# Minibinder variants against Helicobacter single-stranded DNA-binding protein

Target, Helicobacter single-stranded DNA-binding protein: MNKVILIGNLTKEVEIRQLTSGSIVGNMSLAVNRHFVRTDGTKDSEVCYIDLAVYGKSAELCKQWLVKGSKVCVEGRLVYQQWQTQSGEKRSKHVVSVEKVEFLGSPNANNGNAEENNTKVVNPQVETQIDFGFSDEIPF

Starting minibinder: SMEEEAEEEFLILLPMLAGGSEEARREAKKLIRAIVKNPEMGRMFGEFLRRNRKNIGEKMIREIMEIYREVRAELAQ

A model of the two together, with the target as the first chain:
Amino acid sequence: MNKVILIGNLTKEVEIRQLTSGSIVGNMSLAVNRHFVRTDGTKDSEVCYIDLAVYGKSAELCKQWLVKGSKVCVEGRLVYQQWQTQSGEKRSKHVVSVEKVEFLGSPNANNGNAEENNTKVVNPQVETQIDFGFSDEIPF
Amino acid sequence: SMEEEAEEEFLILLPMLAGGSEEARREAKKLIRAIVKNPEMGRMFGEFLRRNRKNIGEKMIREIMEIYREVRAELAQ
């Protein structure tokens, strides 16, 4: 079983790439927050950043409807690629190959009226939340 | 370089097929059709697959080759 389910906020705009074949790929990056209490009682948080790839019409819809800071739920498969370049360099990367995207909230009003579960306010604070964290310093 | 750009496109093929959706398979078939139509791309793709066969895995290689043969048959008609 290889299934990934994530809820988080886009860290940047969806980057559309149209290949020479006409194939369409949308590249996205998601910030997934985890909030917890340390053993000493203090509150803390962690952020996981993960790259997503979405294809075809779904990629176009993501570009149309999502912006930096948009909240989404994604389902997909975790893909770990390892390869050797022609020059002999060994390379690897992880990506989530997206099968389904649900739009949970957007700072853009264009998406906000469709599901009634989105905030009514343009949300630059999503960017502030990503930049802000709980402190000015880099987490341990 | 042209080889680096081609490899980047070949690498995109793998997560397309790993997702298993029909939409992703249609996009993968478009890419494979372009590879079949261009002999230089075909040569580079063959070298890429042979160099990375172990990392890609036999199941994925069989799926790629199935689509490749399907496209060749369509174009040869």

Nothing was measured in an assay; all structures and effects on binding are a model's predictions.

1. E23L/R51Q ranked worse than the starting design, which remained the parent sequence. On the binder's second helix, Glu23 had hydrogen-bonded to target Ser58 and the backbone of Lys57. On the third, Arg51 had lain along target Gln84, Thr85 and Gln86 and bonded to the Gln84 backbone. The variant could not be placed reliably. A leucine side chain cannot form hydrogen bonds and glutamine has less reach than arginine, so either mutation could have been responsible.

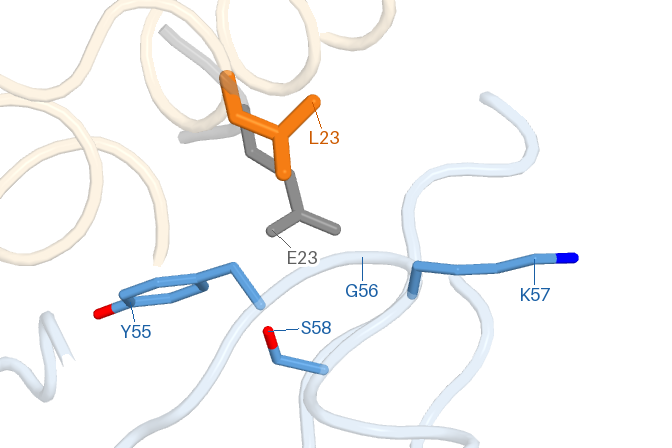
E23L is shown with the old side chain in gray, the new one in orange, and target Tyr55, Gly56, Lys57 and Ser58 in blue. Only one of the repeated predictions is pictured each time, with dashes for its possible hydrogen bonds; only those that persist from model to model count as bonds in the text.

2. A24G, in the second helix, left the ranking about the same and was not kept. Both alanine and glycine only grazed target Tyr55, so removing the methyl group probably took little from the interface.

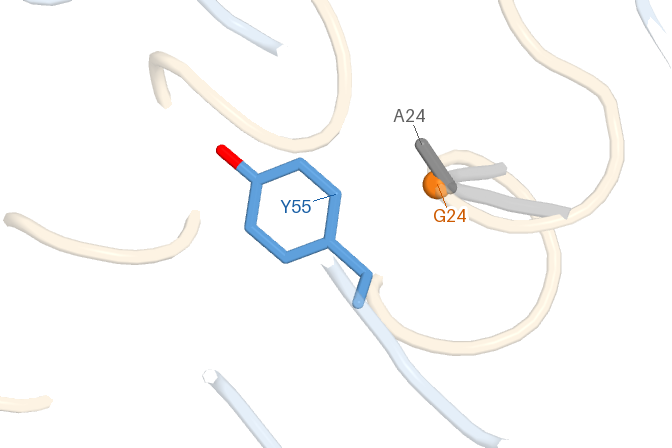
A24G is shown beside target Tyr55, with the old binder laid onto the new pose.

3. N55S made no appreciable difference to predicted binding, and the parent sequence stood. Asn55 in the binder's third helix had rested against target Gln82. Serine kept that contact and added a hydrogen bond to the Gln82 backbone, while binder Pro15 lost touch with target Val79. Either small polar side chain appeared to suit the site.

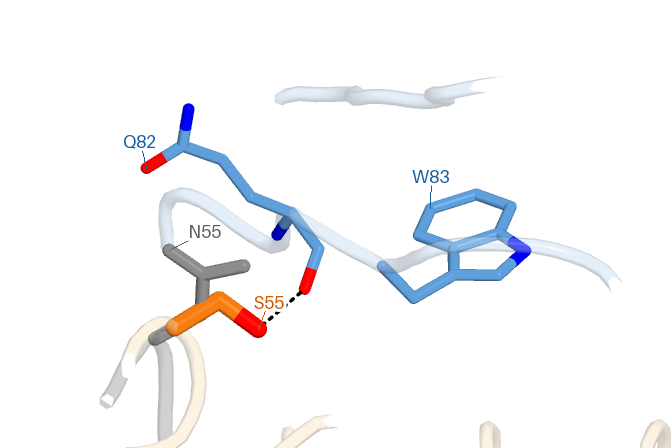
N55S is shown with target Gln82 and Trp83.

4. E7K was predicted to impair binding and was dropped. Glu7 in the binder's first helix had only brushed target Thr85 and Gln86, yet the lysine variant had no dependable placement. The charge reversal may have mattered, but such faint contacts did not explain the result.

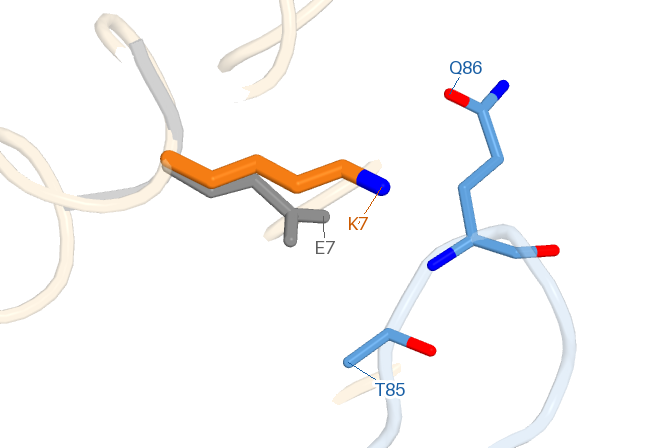
E7K is shown near target Thr85 and Gln86, with the variant laid onto the earlier design's pose.

5. M16N ranked level with the parent sequence and was not adopted. Met16 in the binder's first helix had leaned on target Tyr55. Asparagine still did so, and also hydrogen-bonded to target Tyr55, Arg77 and Ser97. The binder shifted, its Leu13 replacing Ile12 against target Leu19 and its Pro15 losing contact with target Gln81 and Ser97. The new bonds may have done no more than repay these losses and the cost of removing water from polar groups.

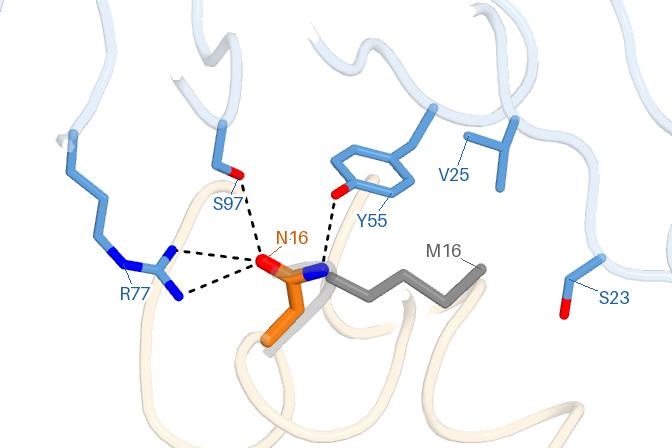
M16N is shown among target Ser23, Val25, Tyr55, Arg77 and Ser97.

6. With L31Q/N52H the design ranked worse, and neither mutation was retained. Binder Leu31 had sat against the target loop at Ser21, while binder Asn52 had touched target Trp83 and hydrogen-bonded to the backbone of Gln84. No trustworthy complex emerged for the variant. Glutamine may have weakened a nonpolar contact, or the histidine ring may have fitted poorly, but the two effects were not separated.

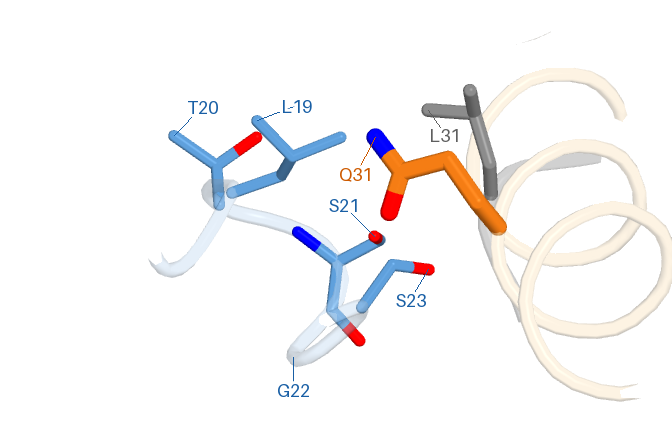
L31Q is shown by target Leu19 through Ser23, with the variant superposed on the earlier design's pose.

7. E9R ranked far worse and was discarded. From the binder's first helix, Glu9 had lain against target Leu19 and hydrogen-bonded to Thr20. With arginine, the binder's position became uncertain. Glutamate can accept a hydrogen bond from a threonine hydroxyl, whereas the longer, positive arginine side chain is a donor, which suggested that this spot depended on an acceptor of suitable length.

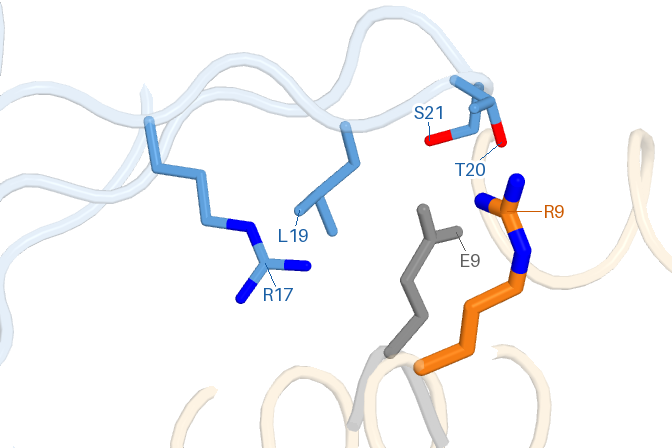
E9R is shown with target Arg17, Leu19, Thr20 and Ser21, with the variant laid onto the earlier design's pose.

8. Predicted binding was essentially unchanged by E8N, which was not carried forward. Glu8 in the binder's first helix had formed a salt bridge with target Arg17, which the shorter, neutral asparagine scarcely reached. The bridge apparently contributed little, as is common where water competes for both charges.

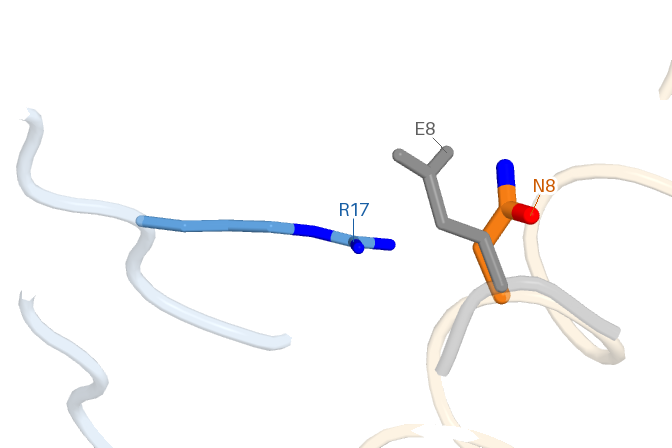
E8N is shown next to target Arg17.

9. E27R ranked about the same, leaving the parent sequence in place. Glu27 in the binder's second helix had contacted target Ser23 and Gly56, with hydrogen bonds to Ser23 and the Ile24 backbone. Arginine lay against target Tyr55 instead, and the binder moved. Its Glu23 lost the bonds to target Lys57 and Ser58, while its Glu5, Leu31 and Ala34 gained contacts with target Arg17, Leu19 and Thr20, respectively. These changes plausibly cancelled out.

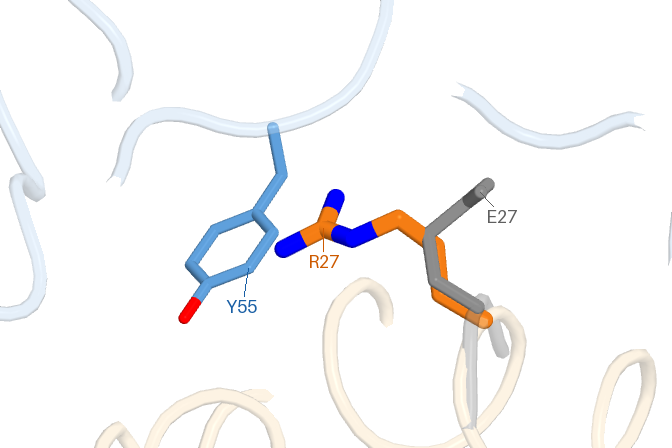
E27R is shown with target Tyr55, with the old binder superposed on the new pose.

10. P15L was predicted to improve binding greatly, and the variant became the parent sequence. Pro15 in the binder's first helix had touched Val79, Gln81 and Val95 on the target's strands. Leucine settled against target Ala53, Val79 and Val95, kept the backbone hydrogen bond to Ser97 and added one to Tyr55, although binder Ala18 lost its bond to target Arg77. The larger nonpolar side chain probably filled this hydrophobic patch more fully. Replacing proline also restored a backbone amide hydrogen, which may have steadied the helix.

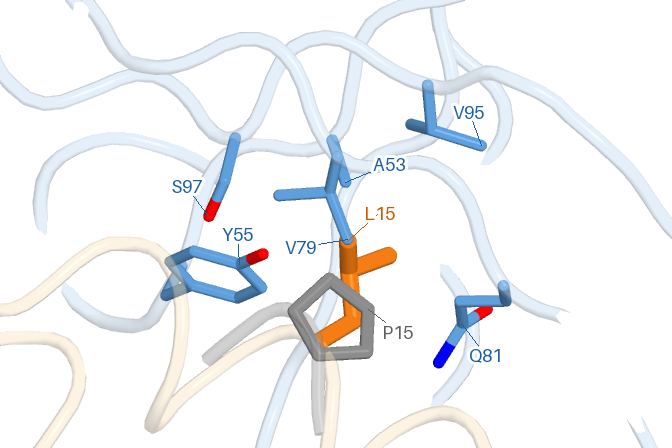
P15L is shown among target Ala53, Tyr55, Val79, Gln81, Val95 and Ser97, with the old binder laid onto the new pose.

11. E3V/L49F ranked on a par with the new parent sequence and was not kept. Valine near the start of the binder met target Gln86 as Glu3 had, suggesting that this contact needed no charge. At position 49 in the third helix, neither leucine nor phenylalanine engaged the target consistently.

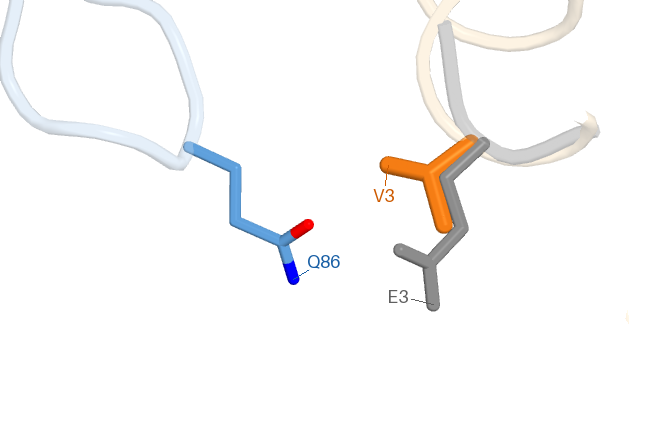
E3V is shown beside target Gln86.

12. F45I ranked worse, so the binder kept Phe45. Neither residue at this third-helix position made lasting contact with the target, and a new contact between binder Phe48 and target Trp83 did not account for the decline. Exchanging an aromatic ring for a smaller, beta-branched side chain may have disturbed the binder's own packing.

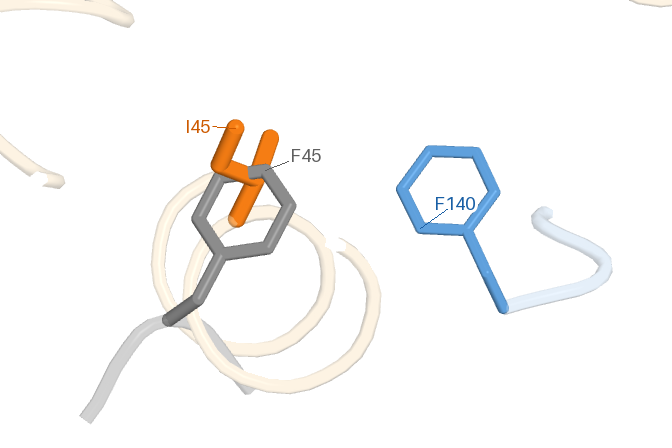
F45I is shown with target Phe140.

13. S21T, in a binder loop, was neutral for predicted binding and was not taken up. Serine had hardly reached target Glu99, whereas threonine, with its extra methyl group, rested against it. That contact with a charged side chain was apparently too minor to matter.

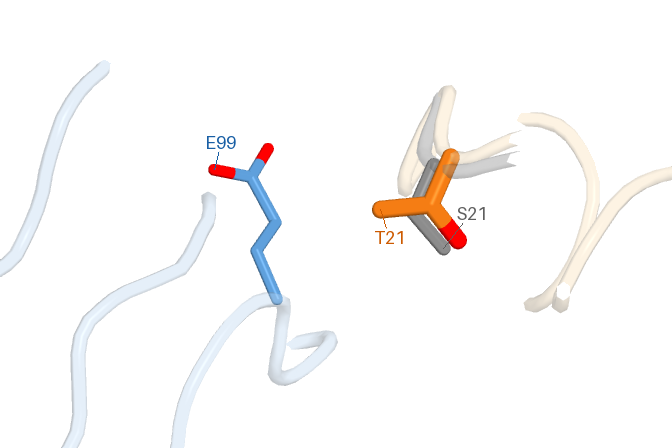
The binder's S21T mutation is shown near target Glu99.

14. E27D/K30L, both in the second helix, ranked better and joined P15L in the parent sequence. The shorter Asp27 touched and hydrogen-bonded to target Ser23, giving up the glutamate's contacts with Ile24 and Gly56. Leu30, like the lysine before it, only skimmed target Ser21 and Ser23. Binder Glu7, Leu11 and Leu31 gained packing against target Trp83, Gln81 and Leu19, respectively. Meanwhile, binder Leu15 lost its bond to target Tyr55, and binder Glu23 its bonds to the target backbone. Closer packing may have outweighed the lost hydrogen bonds, but neither mutation was tested alone.

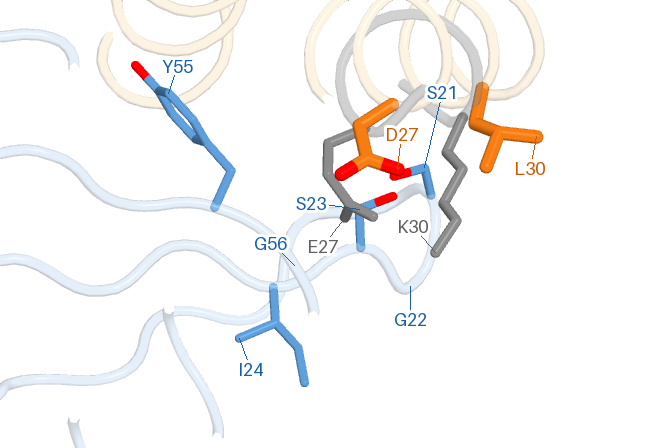
E27D/K30L is shown with target Ser21 through Ile24, Tyr55 and Gly56.

15. L11P/S21T was predicted to impair binding relative to the updated parent sequence and was rejected. In the binder's first helix, proline kept Leu11's contact with target Trp83 and its backbone bond to Gln81, but no longer packed against Gln81. Binder Thr21 met target Glu99. The binder shifted, its Glu3 leaving target Gln86 and its Glu7 leaving Trp83, though other contacts formed. Since S21T alone had been neutral in an earlier parent sequence, distortion of the helix by proline was the likelier cause.

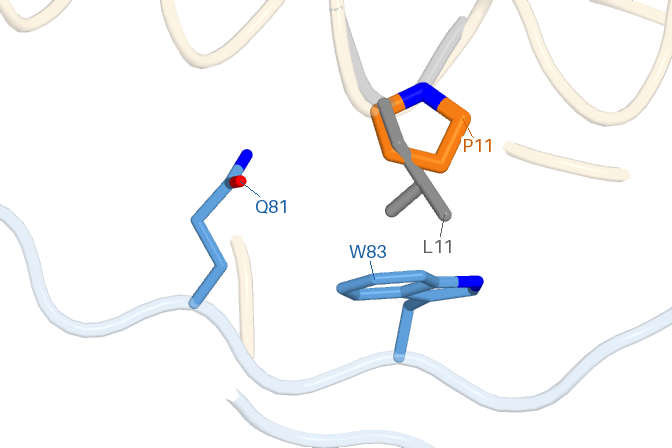
L11P is shown by target Gln81 and Trp83, with the old binder overlaid on the new pose.

16. E3L/E9W ranked far worse, and the parent sequence was retained. Binder Leu3 preserved the contact with target Gln86. Tryptophan spread over target Arg17, Gln18 and Leu19, losing Glu9's hydrogen bonds to the side chain and backbone of target Thr20. The pose changed, separating binder Ile12 from target Leu19 and binder Ala24 from target Tyr55. Although the mutations came together, the similar result for E9R pointed to the loss of Glu9 as the probable cause.

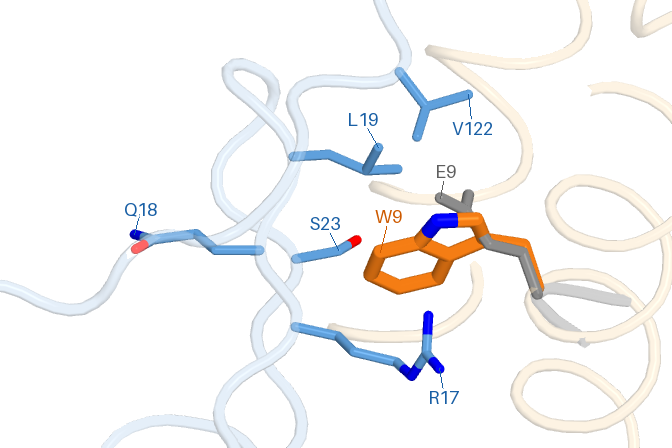
E9W is shown with target Arg17, Gln18, Leu19, Ser23 and Val122, with the old binder laid onto the new pose.

17. E3I/L31F was predicted to impair binding severely and was set aside. Binder Ile3 still met target Gln86. Binder Leu31 had nestled against target Leu19 and Ser21, but phenylalanine kept only a glancing contact with Ser21. Binder Glu7 also left target Trp83 and Thr85 for the Gln86 backbone. Position 3 had tolerated valine in an earlier pair, so a poor fit of the rigid ring seemed more likely, though it was not isolated.

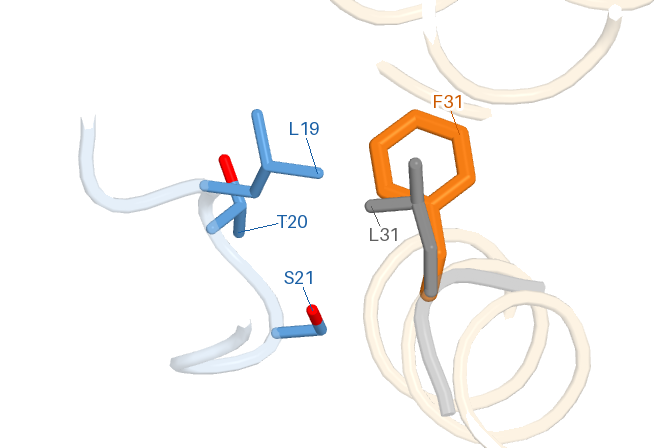
L31F is shown beside target Leu19, Thr20 and Ser21.

18. S21T, now tested alone on the parent sequence containing E27D/K30L, ranked about the same and was not kept. Neither serine nor threonine in this binder loop held a persistent contact with the target, consistent with a peripheral position.

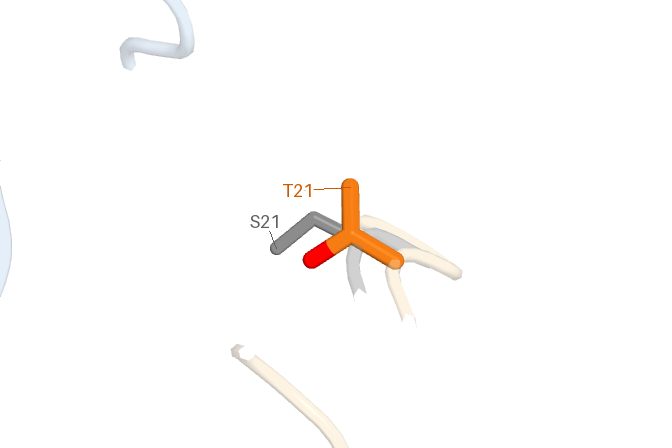
The binder's S21T mutation is shown with the old binder laid onto the new pose and no target residue close enough to draw.

The best design overall carried P15L/E27D/K30L and ranked far better than the start, with a confidently predicted interface.

Final sequence: SMEEEAEEEFLILLLMLAGGSEEARRDAKLLIRAIVKNPEMGRMFGEFLRRNRKNIGEKMIREIMEIYREVRAELAQ

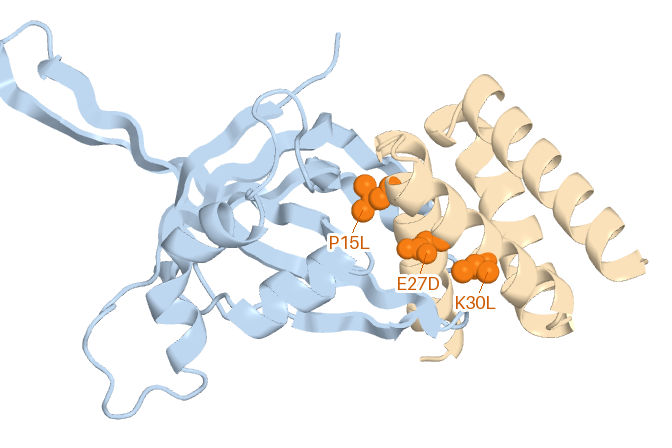
The whole final complex is shown with the target in pale blue, the binder in pale orange and the side chains changed by P15L/E27D/K30L as orange spheres.

The predictions favored a binder whose first helix laid nonpolar side chains across the target's strands. The clearest gain came from leucine at position 15, which finally sat against target Val79, Gln81 and Val95. Around it, binder Leu11 met target Trp83, Ile12 met target Leu19 and Val25, and Met16 met target Tyr55, although asparagine served about as well at position 16.

Along target Leu19 to Ser23, the predictions favored glutamate at binder position 9 to accept hydrogen bonds from Thr20, and leucine at 31 to fit against Leu19 and Ser21. Binder Asp27, bonded to target Ser23, was favored as a pair with Leu30. Binder Arg51 and Asn52 supplied hydrogen bonds to the backbone of target Gln84, though each was changed only alongside another mutation.

The predictions argued against arginine or tryptophan at binder position 9, lysine at 7 and isoleucine at 45. Paired mutations also cast doubt on proline at 11 and on glutamine or phenylalanine at 31. Extra hydrogen bonds at 16 or 55 brought no predicted gain, so hydrophobic fit on the strands, with Glu9 preserved, appeared more valuable than adding polar contacts.